# Sequence edits in a nanobody against a STAS domain protein

The target is a sulfate transporter/antisigma-factor antagonist STAS protein from Planctomycetaceae; the sequence shown may be one domain of it. The binder is a nanobody of 124 residues, numbered sequentially along the chain rather than by an antibody scheme.

Target sequence: MIQTSYETEVEADTIVVGFREISRFYCDGLGQELQAELEREEFARCKHILVDCEQLHYANSQFVEVLLRLSRLCEEKEGRFALCCLQDFLQQVFQVTRLESRWPVYASRDAALTELNGS

Starting design: QVQLQESGGGLVQAGESLRLSCAASGGTLSIVLSGWFRQAPGKEREFVASITPYDKTIYAMDFVKGRFTISRDNSKNTLYLQMNSLKPEDTAVYYCAAVTVLDPDDPLLFLFYWGQGTQVTVSS

In silico complex, binder last:
């Protein structure tokens, strides 16, 4: 159920989290469940998290909760948190809420991974 | 907590106009961005236009420029979408959206609100 709301993959030291457009933040606690997923042993050596927003055209109020939880998880591992591929409306949200100054936002997934894994 | 209620949808002929309204209630002084989305049958929900309530910066998608006008009456906390020269391809459920920041010194505390939608049907 929650598993179909996002996908994860590993690229070197970075966990890439993607959300599907038809995936909804349907259940309360999505952030908590995603955090528990990323704390599993198969992700233990990854320090960084990249949220790939290419397929996310809108979000509900739980999107903020997810970002904050993932950011804190990265801080605990002394890693970095970033986003990429913001779509039109979310890009405007990041501008008016000044989220673009809090976390790096890259135009492409490749640009983000080069920066996160190359430092 | 903000609540959004759309109205003004209906059935019209191609070439006619409709004005959609979205009344906001609750803690509406914290709204920093308002917008309209639409979802046609069998398609994904798509962004139409947005407006910032204070400085009235407007962004609108190319497929509606010249035909649709977004506006907001801050004294009534009401968002409008004036839709002119309607086409059958504009048939969709139209959704109002709002983004709030509860503390302007901590914009990470922002919330999204959506209305339940209003149906617009344009017959040829």
């Amino acid at each position: 159920m929650i598993q179909t709301s996002y996908e994860t993959e590993v690229e070197a030291d970075t966990i890439v989290v993607g959300f599907r457009e038809i995936s909804r933040f349907y259940c309360d606690g999505l952030g908590q469940e995603l955090q528990a997923e990323l704390e599993r042993e198969e992700f233990a050596r990854c320090k960084h998290i990249l949220v790939d927003c290419e397929q996310l055209h809108y979000a509900n109020s739980q999107f903020v909760e997810v970002l904050l939880r993932l950011s804190r998880l990265c801080e605990e591992k002394e890693g970095r948190f970033a986003l990429c591929c913001l779509q039109d409306f979310l890009q405007q949200v990041f501008q008016v809420t000044r989220l673009e100054s809090r976390w790096p936002v890259y135009a492409s997934r490749d640009a983000a991974l080069t920066e996160l894994n190359g430092s | 907590q903000v609540q959004l209620q759309e109205s003004g949808g209906g059935l019209v002929q191609a070439g006619e106009s409709l004005r959609l309204s979205c009344a906001a209630s609750g803690g509406t002084l914290s709204i920093v961005l308002s917008g309209w989305f639409r979802q046609a049958p069998g398609k994904e929900r798509e962004f139409v236009a947005s407006i910032t309530p204070y400085d009235k910066t407007i962004y609108a998608m190319d497929f509606v420029k010249g035909r649709f006008t977004i506006s907001r009456d801050n004294s009534k906390n009401t968002l409008y979408l004036q839709m002119n020269s309607l086409k059958p391809e504009d048939t969709a459920v139209y959704y109002c959206a709002a983004v709030t920041v509860l503390d302007p010194d901590d914009p990470l505390l922002f919330l999204f609100y959506w209305g339940q939608g209003t149906q617009v049907t344009v017959s040829s």

## The site

All structures here are computed, and changes in binding are judged by a structure prediction model's score for the interface, not by laboratory measurement.

The nanobody sits on a patch of the target with an apolar middle and a more polar edge. V64, L68, F89, V93, V96 and L99 supply most of the greasy surface, all from helices. Around them lie the helical residues S61, D88, Q92, Q95 and R102, and the loop residues Y58, A59 and N60.

In the starting model, L33 in CDR1 packs against the target's F89, Q92 and V93, with V32 beside it on V96. In CDR2, S50 hydrogen-bonds to Q92 and Y59 packs on the same residue. CDR3 covers the most ground: V99 meets F89, P107 meets T97, L108 reaches L68, L99 and R102, F110 lies over V64, V93, T97 and L99, and F112 touches A59 and N60. Framework residues F37, R45, F47 and W114 add contacts to Y58, D88 and F89. Framework E44 lies near the target's E21, a pairing of like charges.

Each mutant below is compared with the working design, which is at first the starting design.

## L33V

The mutant L33V, in CDR1, ranks worse than the working design, which stays unchanged. L33 packs on the target's F89, Q92 and V93; V33 is not placed with confidence. Valine is also apolar but smaller, so it probably fills this greasy spot less well.

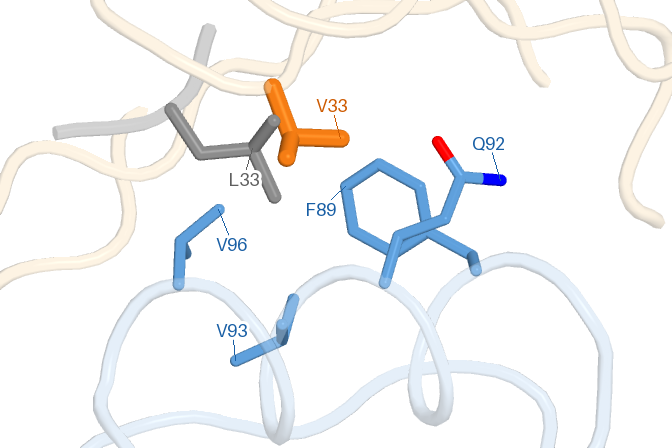
L33V in CDR1, with the old side chain in gray, the new one in orange and target residues F89, Q92, V93 and V96 in blue. These views use one predicted model apiece and draw its polar contacts as dashes; the text goes by what most predictions agree on, which may be fewer bonds.

## L108R

L108R, in CDR3, is inferior by the score, and the edit is not kept. The leucine packs on the target's L68, L99 and R102, whereas R108 keeps only L68. New contacts from P53, V101 and P107 do not make up for this. A likely reason is that a charged side chain suits this largely apolar contact poorly.

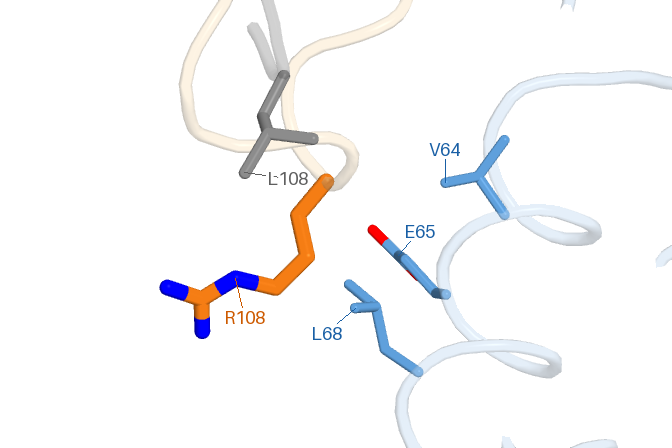
L108R in CDR3, with the old binder laid onto the new pose, near target residues V64, E65 and L68.

## L111D

L111D, late in CDR3, is superior by the score and becomes the working design. L111 only grazes the target's S61, and D111 has no lasting contact in this model. Two neighboring contacts, F37 with Y58 and F112 with A59, even disappear. The contacts therefore do not explain the gain; they show only that the leucine had little to lose.

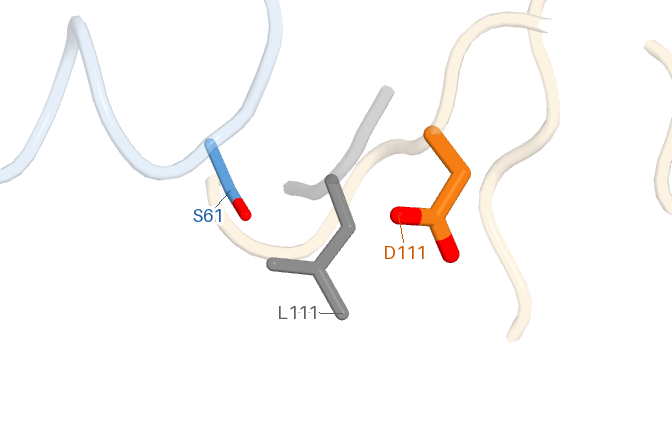
L111D in CDR3, beside target residue S61.

## L108I

L108I, tested in the L111D background, is predicted to be neutral, and the working design stands. I108 keeps the leucine's contacts with the target's V64, L68 and L99 and adds R102. The two side chains are equal in size and both apolar, which probably explains the tie. D111 also hydrogen-bonds to S61 in this model, without a visible benefit in the ranking.

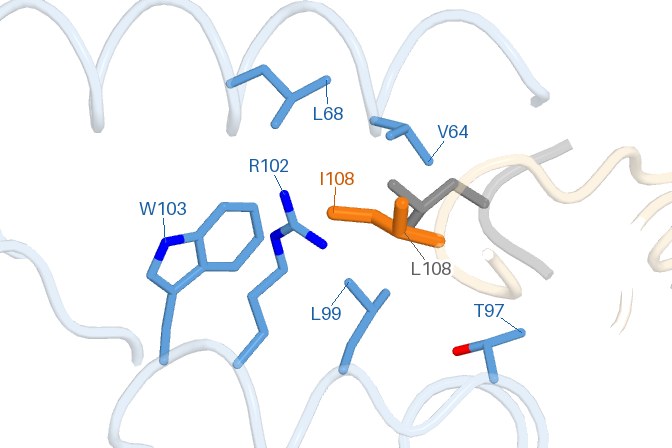
L108I in CDR3, among target residues V64, L68, T97, L99, R102 and W103.

## P107L

P107L, next door in CDR3, ranks level with the working design and is not carried forward. P107 packs on the target's T97, while L107 makes only slight contact with it. F37 and R45 gain contacts with Y58, and F110 loses one with N60. The proline's contact seems to be worth little by itself, or else the changes nearby offset its loss.

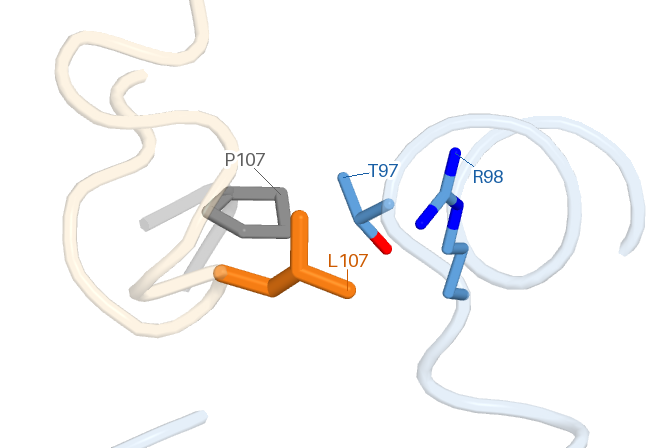
P107L in CDR3, near target residues T97 and R98.

## Y59A

Y59A, at the end of CDR2, is predicted to bind about as well as the working design, which is retained. The tyrosine hydrogen-bonds to the target's D88 and packs on D88 and Q92; A59 keeps only the packing on Q92. Losing both a hydrogen bond and an aromatic ring without a penalty suggests that this side chain contributes little to the predicted binding.

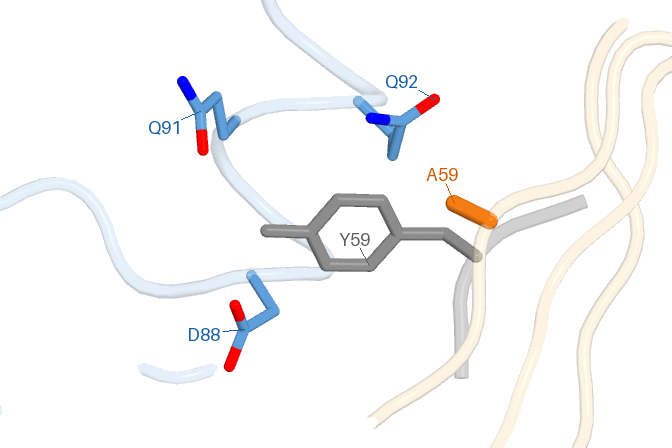
Y59A in CDR2, near target residues D88, Q91 and Q92.

## V99P

V99P, early in CDR3, is predicted to bind far worse, so the working design does not change. V99 packs on the target's F89, while P99 has no reliably modelled position. Proline is still apolar, so polarity is not the problem; its rigid ring may instead disturb the path of the loop.

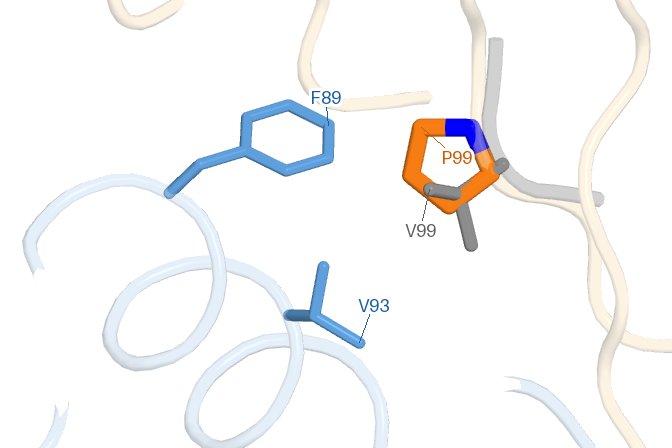
V99P in CDR3, near target residues F89 and V93.

## L33E

L33E, back in CDR1, is strongly deleterious by prediction and is dropped. The leucine's packing on the target's F89, Q92 and V93 gives way to a glutamate that the model cannot place confidently. The likely cause is a negative charge set against a mostly apolar surface.

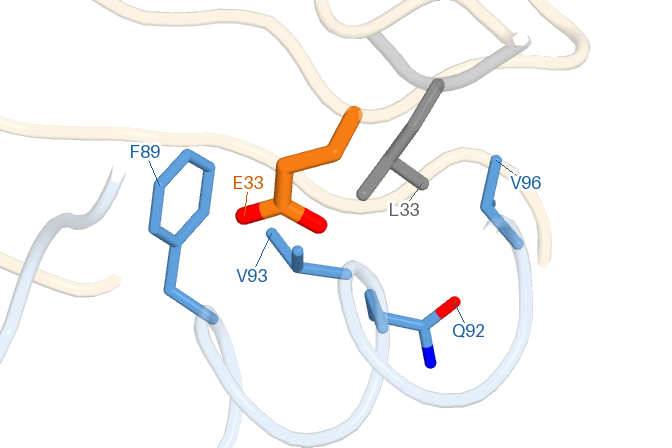
L33E in CDR1, near target residues F89, Q92, V93 and V96.

## T52R

T52R, in CDR2, ranks better, and the working design now carries L111D/T52R. T52 makes only marginal contact with the target's V96. R52 packs on V96 and hydrogen-bonds to Q95. Other contacts shift both ways: P107 reaches R102, for example, while S50 and V99 lose F89. The longer, polar side chain probably helps by reaching a glutamine that threonine does not.

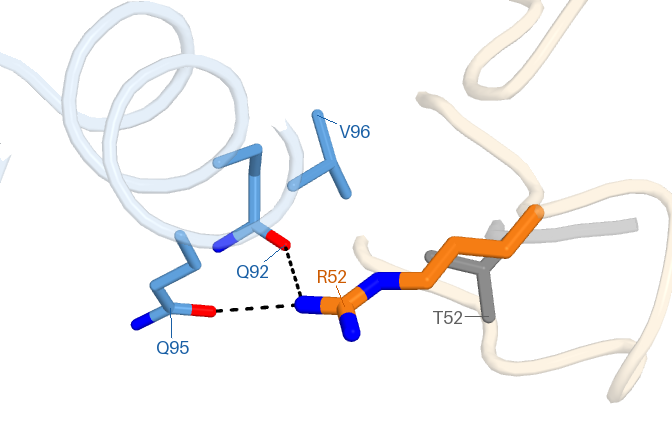
T52R in CDR2, near target residues Q92, Q95 and V96.

## F110I

F110I, in CDR3, is predicted to be beneficial, which makes L111D/T52R/F110I the working design. Both side chains pack on the target's T97 and L99, so the direct contacts are the same. Elsewhere, the backbone of D105 now hydrogen-bonds to R102 and that of F112 to S61. The smaller isoleucine may let the loop settle more closely, though the contacts do not prove it.

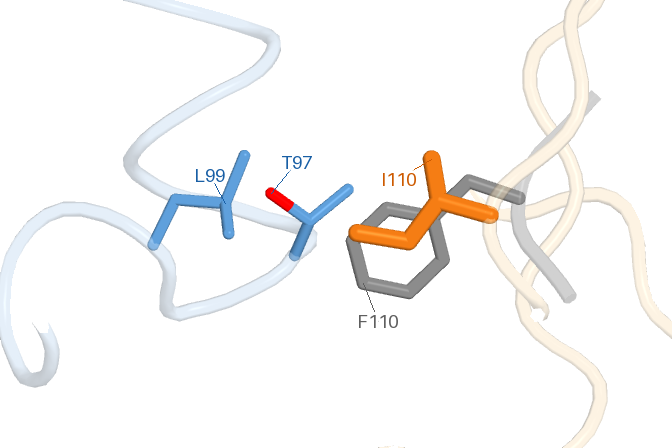
F110I in CDR3, over target residues T97 and L99.

## S50D

S50D, in CDR2, is far inferior by the score, and the working design remains as it was. S50 lightly touches the target's Q92, and D50 does little more, brushing F89 and Q92. V32 loses its packing on V96, and R52 its hydrogen bond to Q92. A negative charge placed near the apolar F89 is a plausible cause.

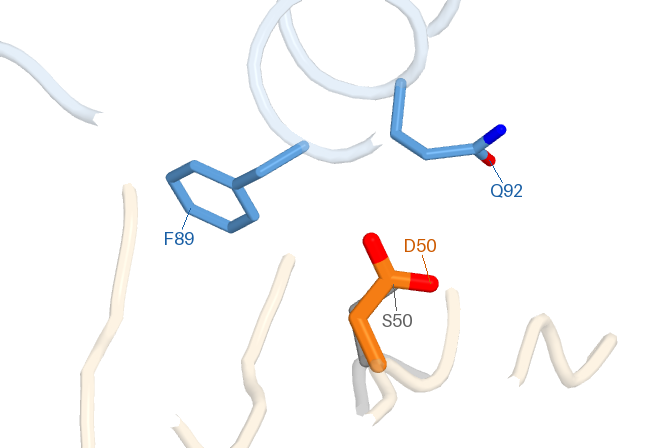
S50D in CDR2, near target residues F89 and Q92.

## F112S

F112S, near the end of CDR3, ranks far worse and is not adopted. F112 packs on the target's A59, N60, S61 and V93, and its backbone hydrogen-bonds to S61. S112 has only a side-chain hydrogen bond to the backbone of A59. Contacts of V32 with V96 and R45 with Y58 also vanish. The small, polar serine probably cannot replace the packing of the ring.

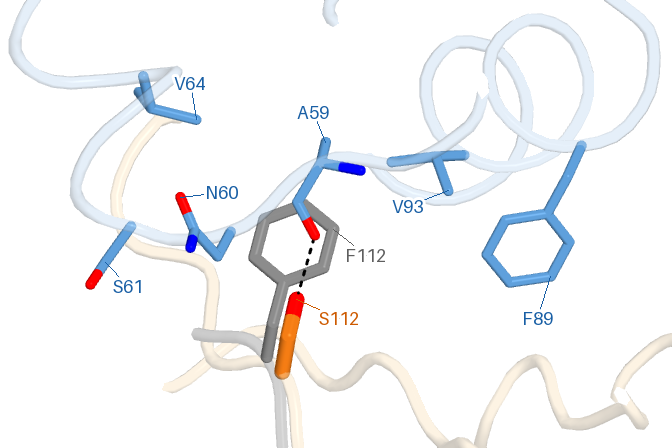
F112S in CDR3, near target residues A59, N60, S61, V64, F89 and V93.

## F112M

F112M is predicted to bind worse than the working design, which keeps its phenylalanine. M112 packs on the target's Y58 and F89 instead of A59, N60, S61 and V93. F37 and R45 both lose Y58, although P107 and L108 gain V64. Methionine is sizeable and apolar, so those qualities alone do not seem to be enough here.

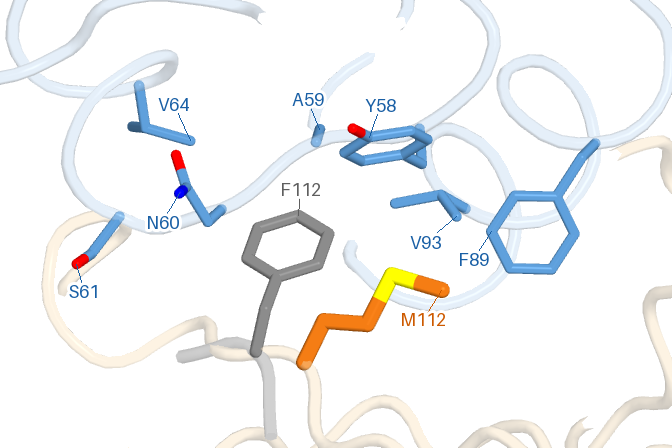
F112M in CDR3, near target residues Y58, A59, N60, S61, V64, F89 and V93.

## Y59N

Y59N, in CDR2, is predicted to be neutral and leaves the working design in place. N59 packs on the target's Q92 but gives up the tyrosine's contacts with D88, much as alanine did. The backbone hydrogen bond from F112 to S61 is also missing, so that bond alone does not appear decisive.

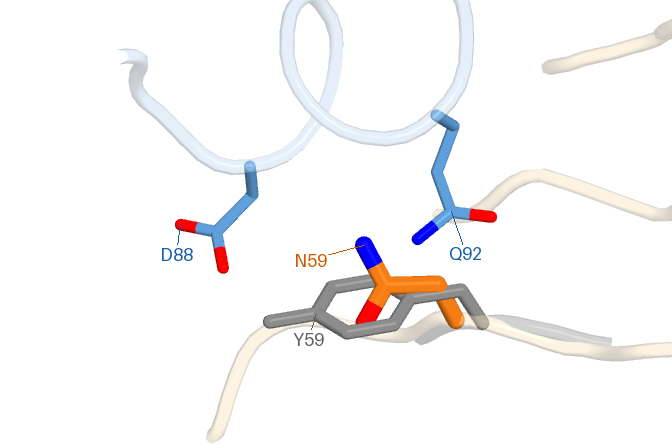
Y59N in CDR2, near target residues D88 and Q92.

## I58T

I58T, also in CDR2, scores about the same as the working design, which goes forward unaltered. Neither I58 nor T58 has a lasting contact with the target, which fits the result. R52 loses its hydrogen bond to Q92 in this model, at no evident cost.

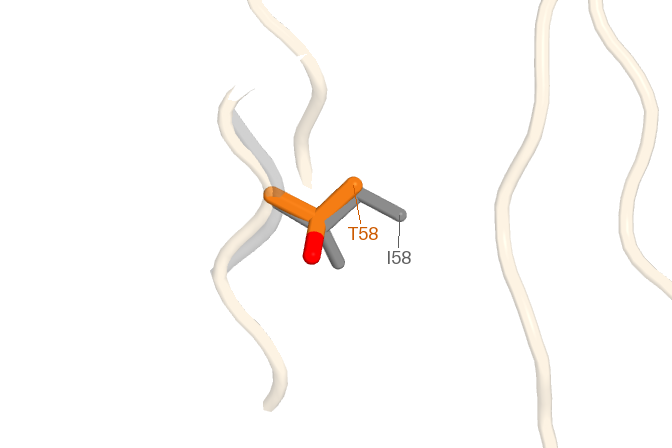
I58T in CDR2, where no target residue is close enough to be drawn.

## F112T

F112T, in CDR3, is inferior by the score, and F112 stays. T112 hydrogen-bonds to the backbone of the target's A59 through both its side chain and its backbone, but the broad packing of the phenylalanine is gone. F37 and R45 lose Y58, while S50 and V99 gain F89. As with serine, a small polar side chain probably gives up too much apolar contact.

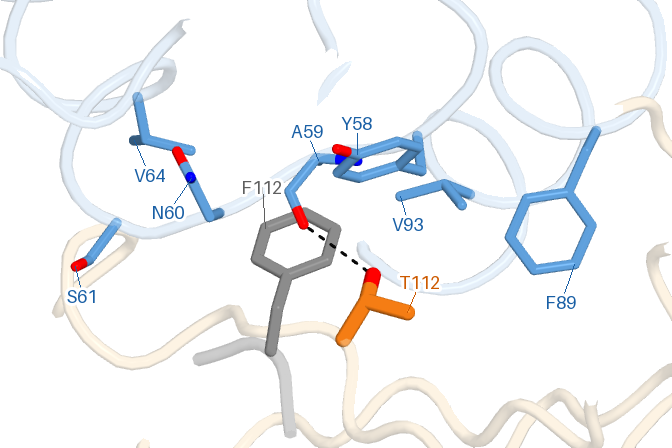
F112T in CDR3, near target residues Y58, A59, N60, S61, V64, F89 and V93.

## F112Y

F112Y is predicted to bind far worse than the working design and is rejected. Y112 still packs on the target's A59, N60 and V93, adds Y58 and F89, and hydrogen-bonds to the backbone of A59. However, F37 and R45 lose Y58, and the backbone bond to S61 disappears. The added hydroxyl, the only chemical difference, may be poorly accommodated.

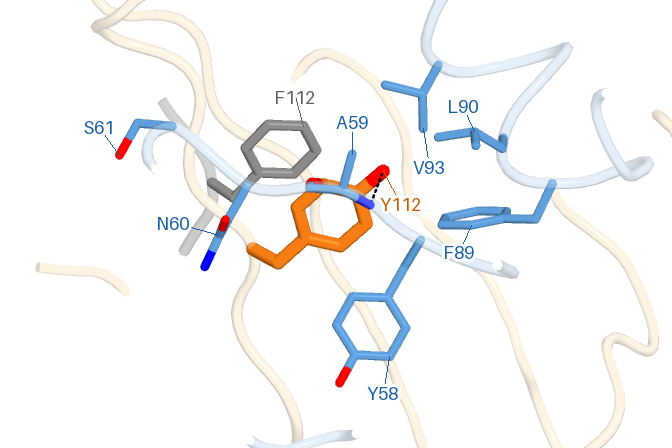
F112Y in CDR3, near target residues Y58, A59, N60, S61, F89, L90 and V93.

## The final design

The best design overall is L111D/T52R/F110I, predicted to bind far better than the starting design. In its confidently modelled interface, R52 hydrogen-bonds to the target's Q92 and Q95, D111 hydrogen-bonds to S61, and I110 packs on T97 and L99.

Final design: QVQLQESGGGLVQAGESLRLSCAASGGTLSIVLSGWFRQAPGKEREFVASIRPYDKTIYAMDFVKGRFTISRDNSKNTLYLQMNSLKPEDTAVYYCAAVTVLDPDDPLLIDFYWGQGTQVTVSS

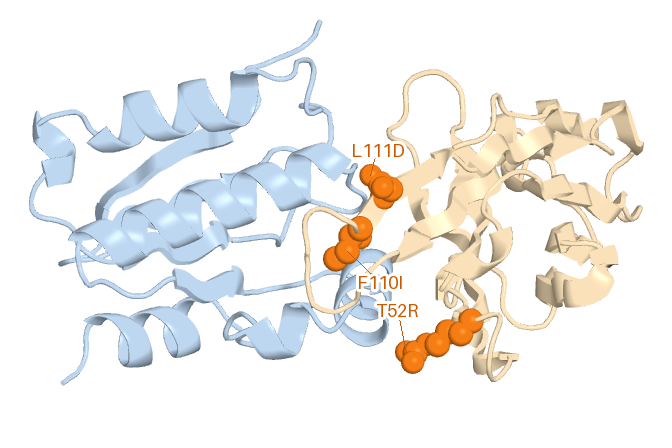
The whole complex of the final design, with the target in pale blue, the binder in pale orange and the side chains of L111D/T52R/F110I as orange spheres.

## What this target wants from a binder

The predictions favor an apolar core with polar contacts at its edge. Position 33 wants leucine against F89, Q92 and V93: valine falls short, and glutamate does far worse. Position 112 is the most exacting, since serine, threonine, methionine and tyrosine all rank below phenylalanine, whether or not they hydrogen-bond to A59. Position 108 accepts leucine or isoleucine but not arginine. At position 110, isoleucine is preferred to phenylalanine on the same T97 and L99 surface.

At the edge, arginine at position 52 is favored for its reach to the glutamines. Aspartate at position 111 is preferred to leucine, although its bond to S61 is absent from some models, so the reason stays open.

The predictions advise against acidic side chains at positions 33 and 50, and against proline at position 99. Positions 58, 59 and 107 tolerate the changes tried, which leaves them freer for other design needs. Framework residues F37, R45, F47 and W114 also touch the target, but no edit tests them directly.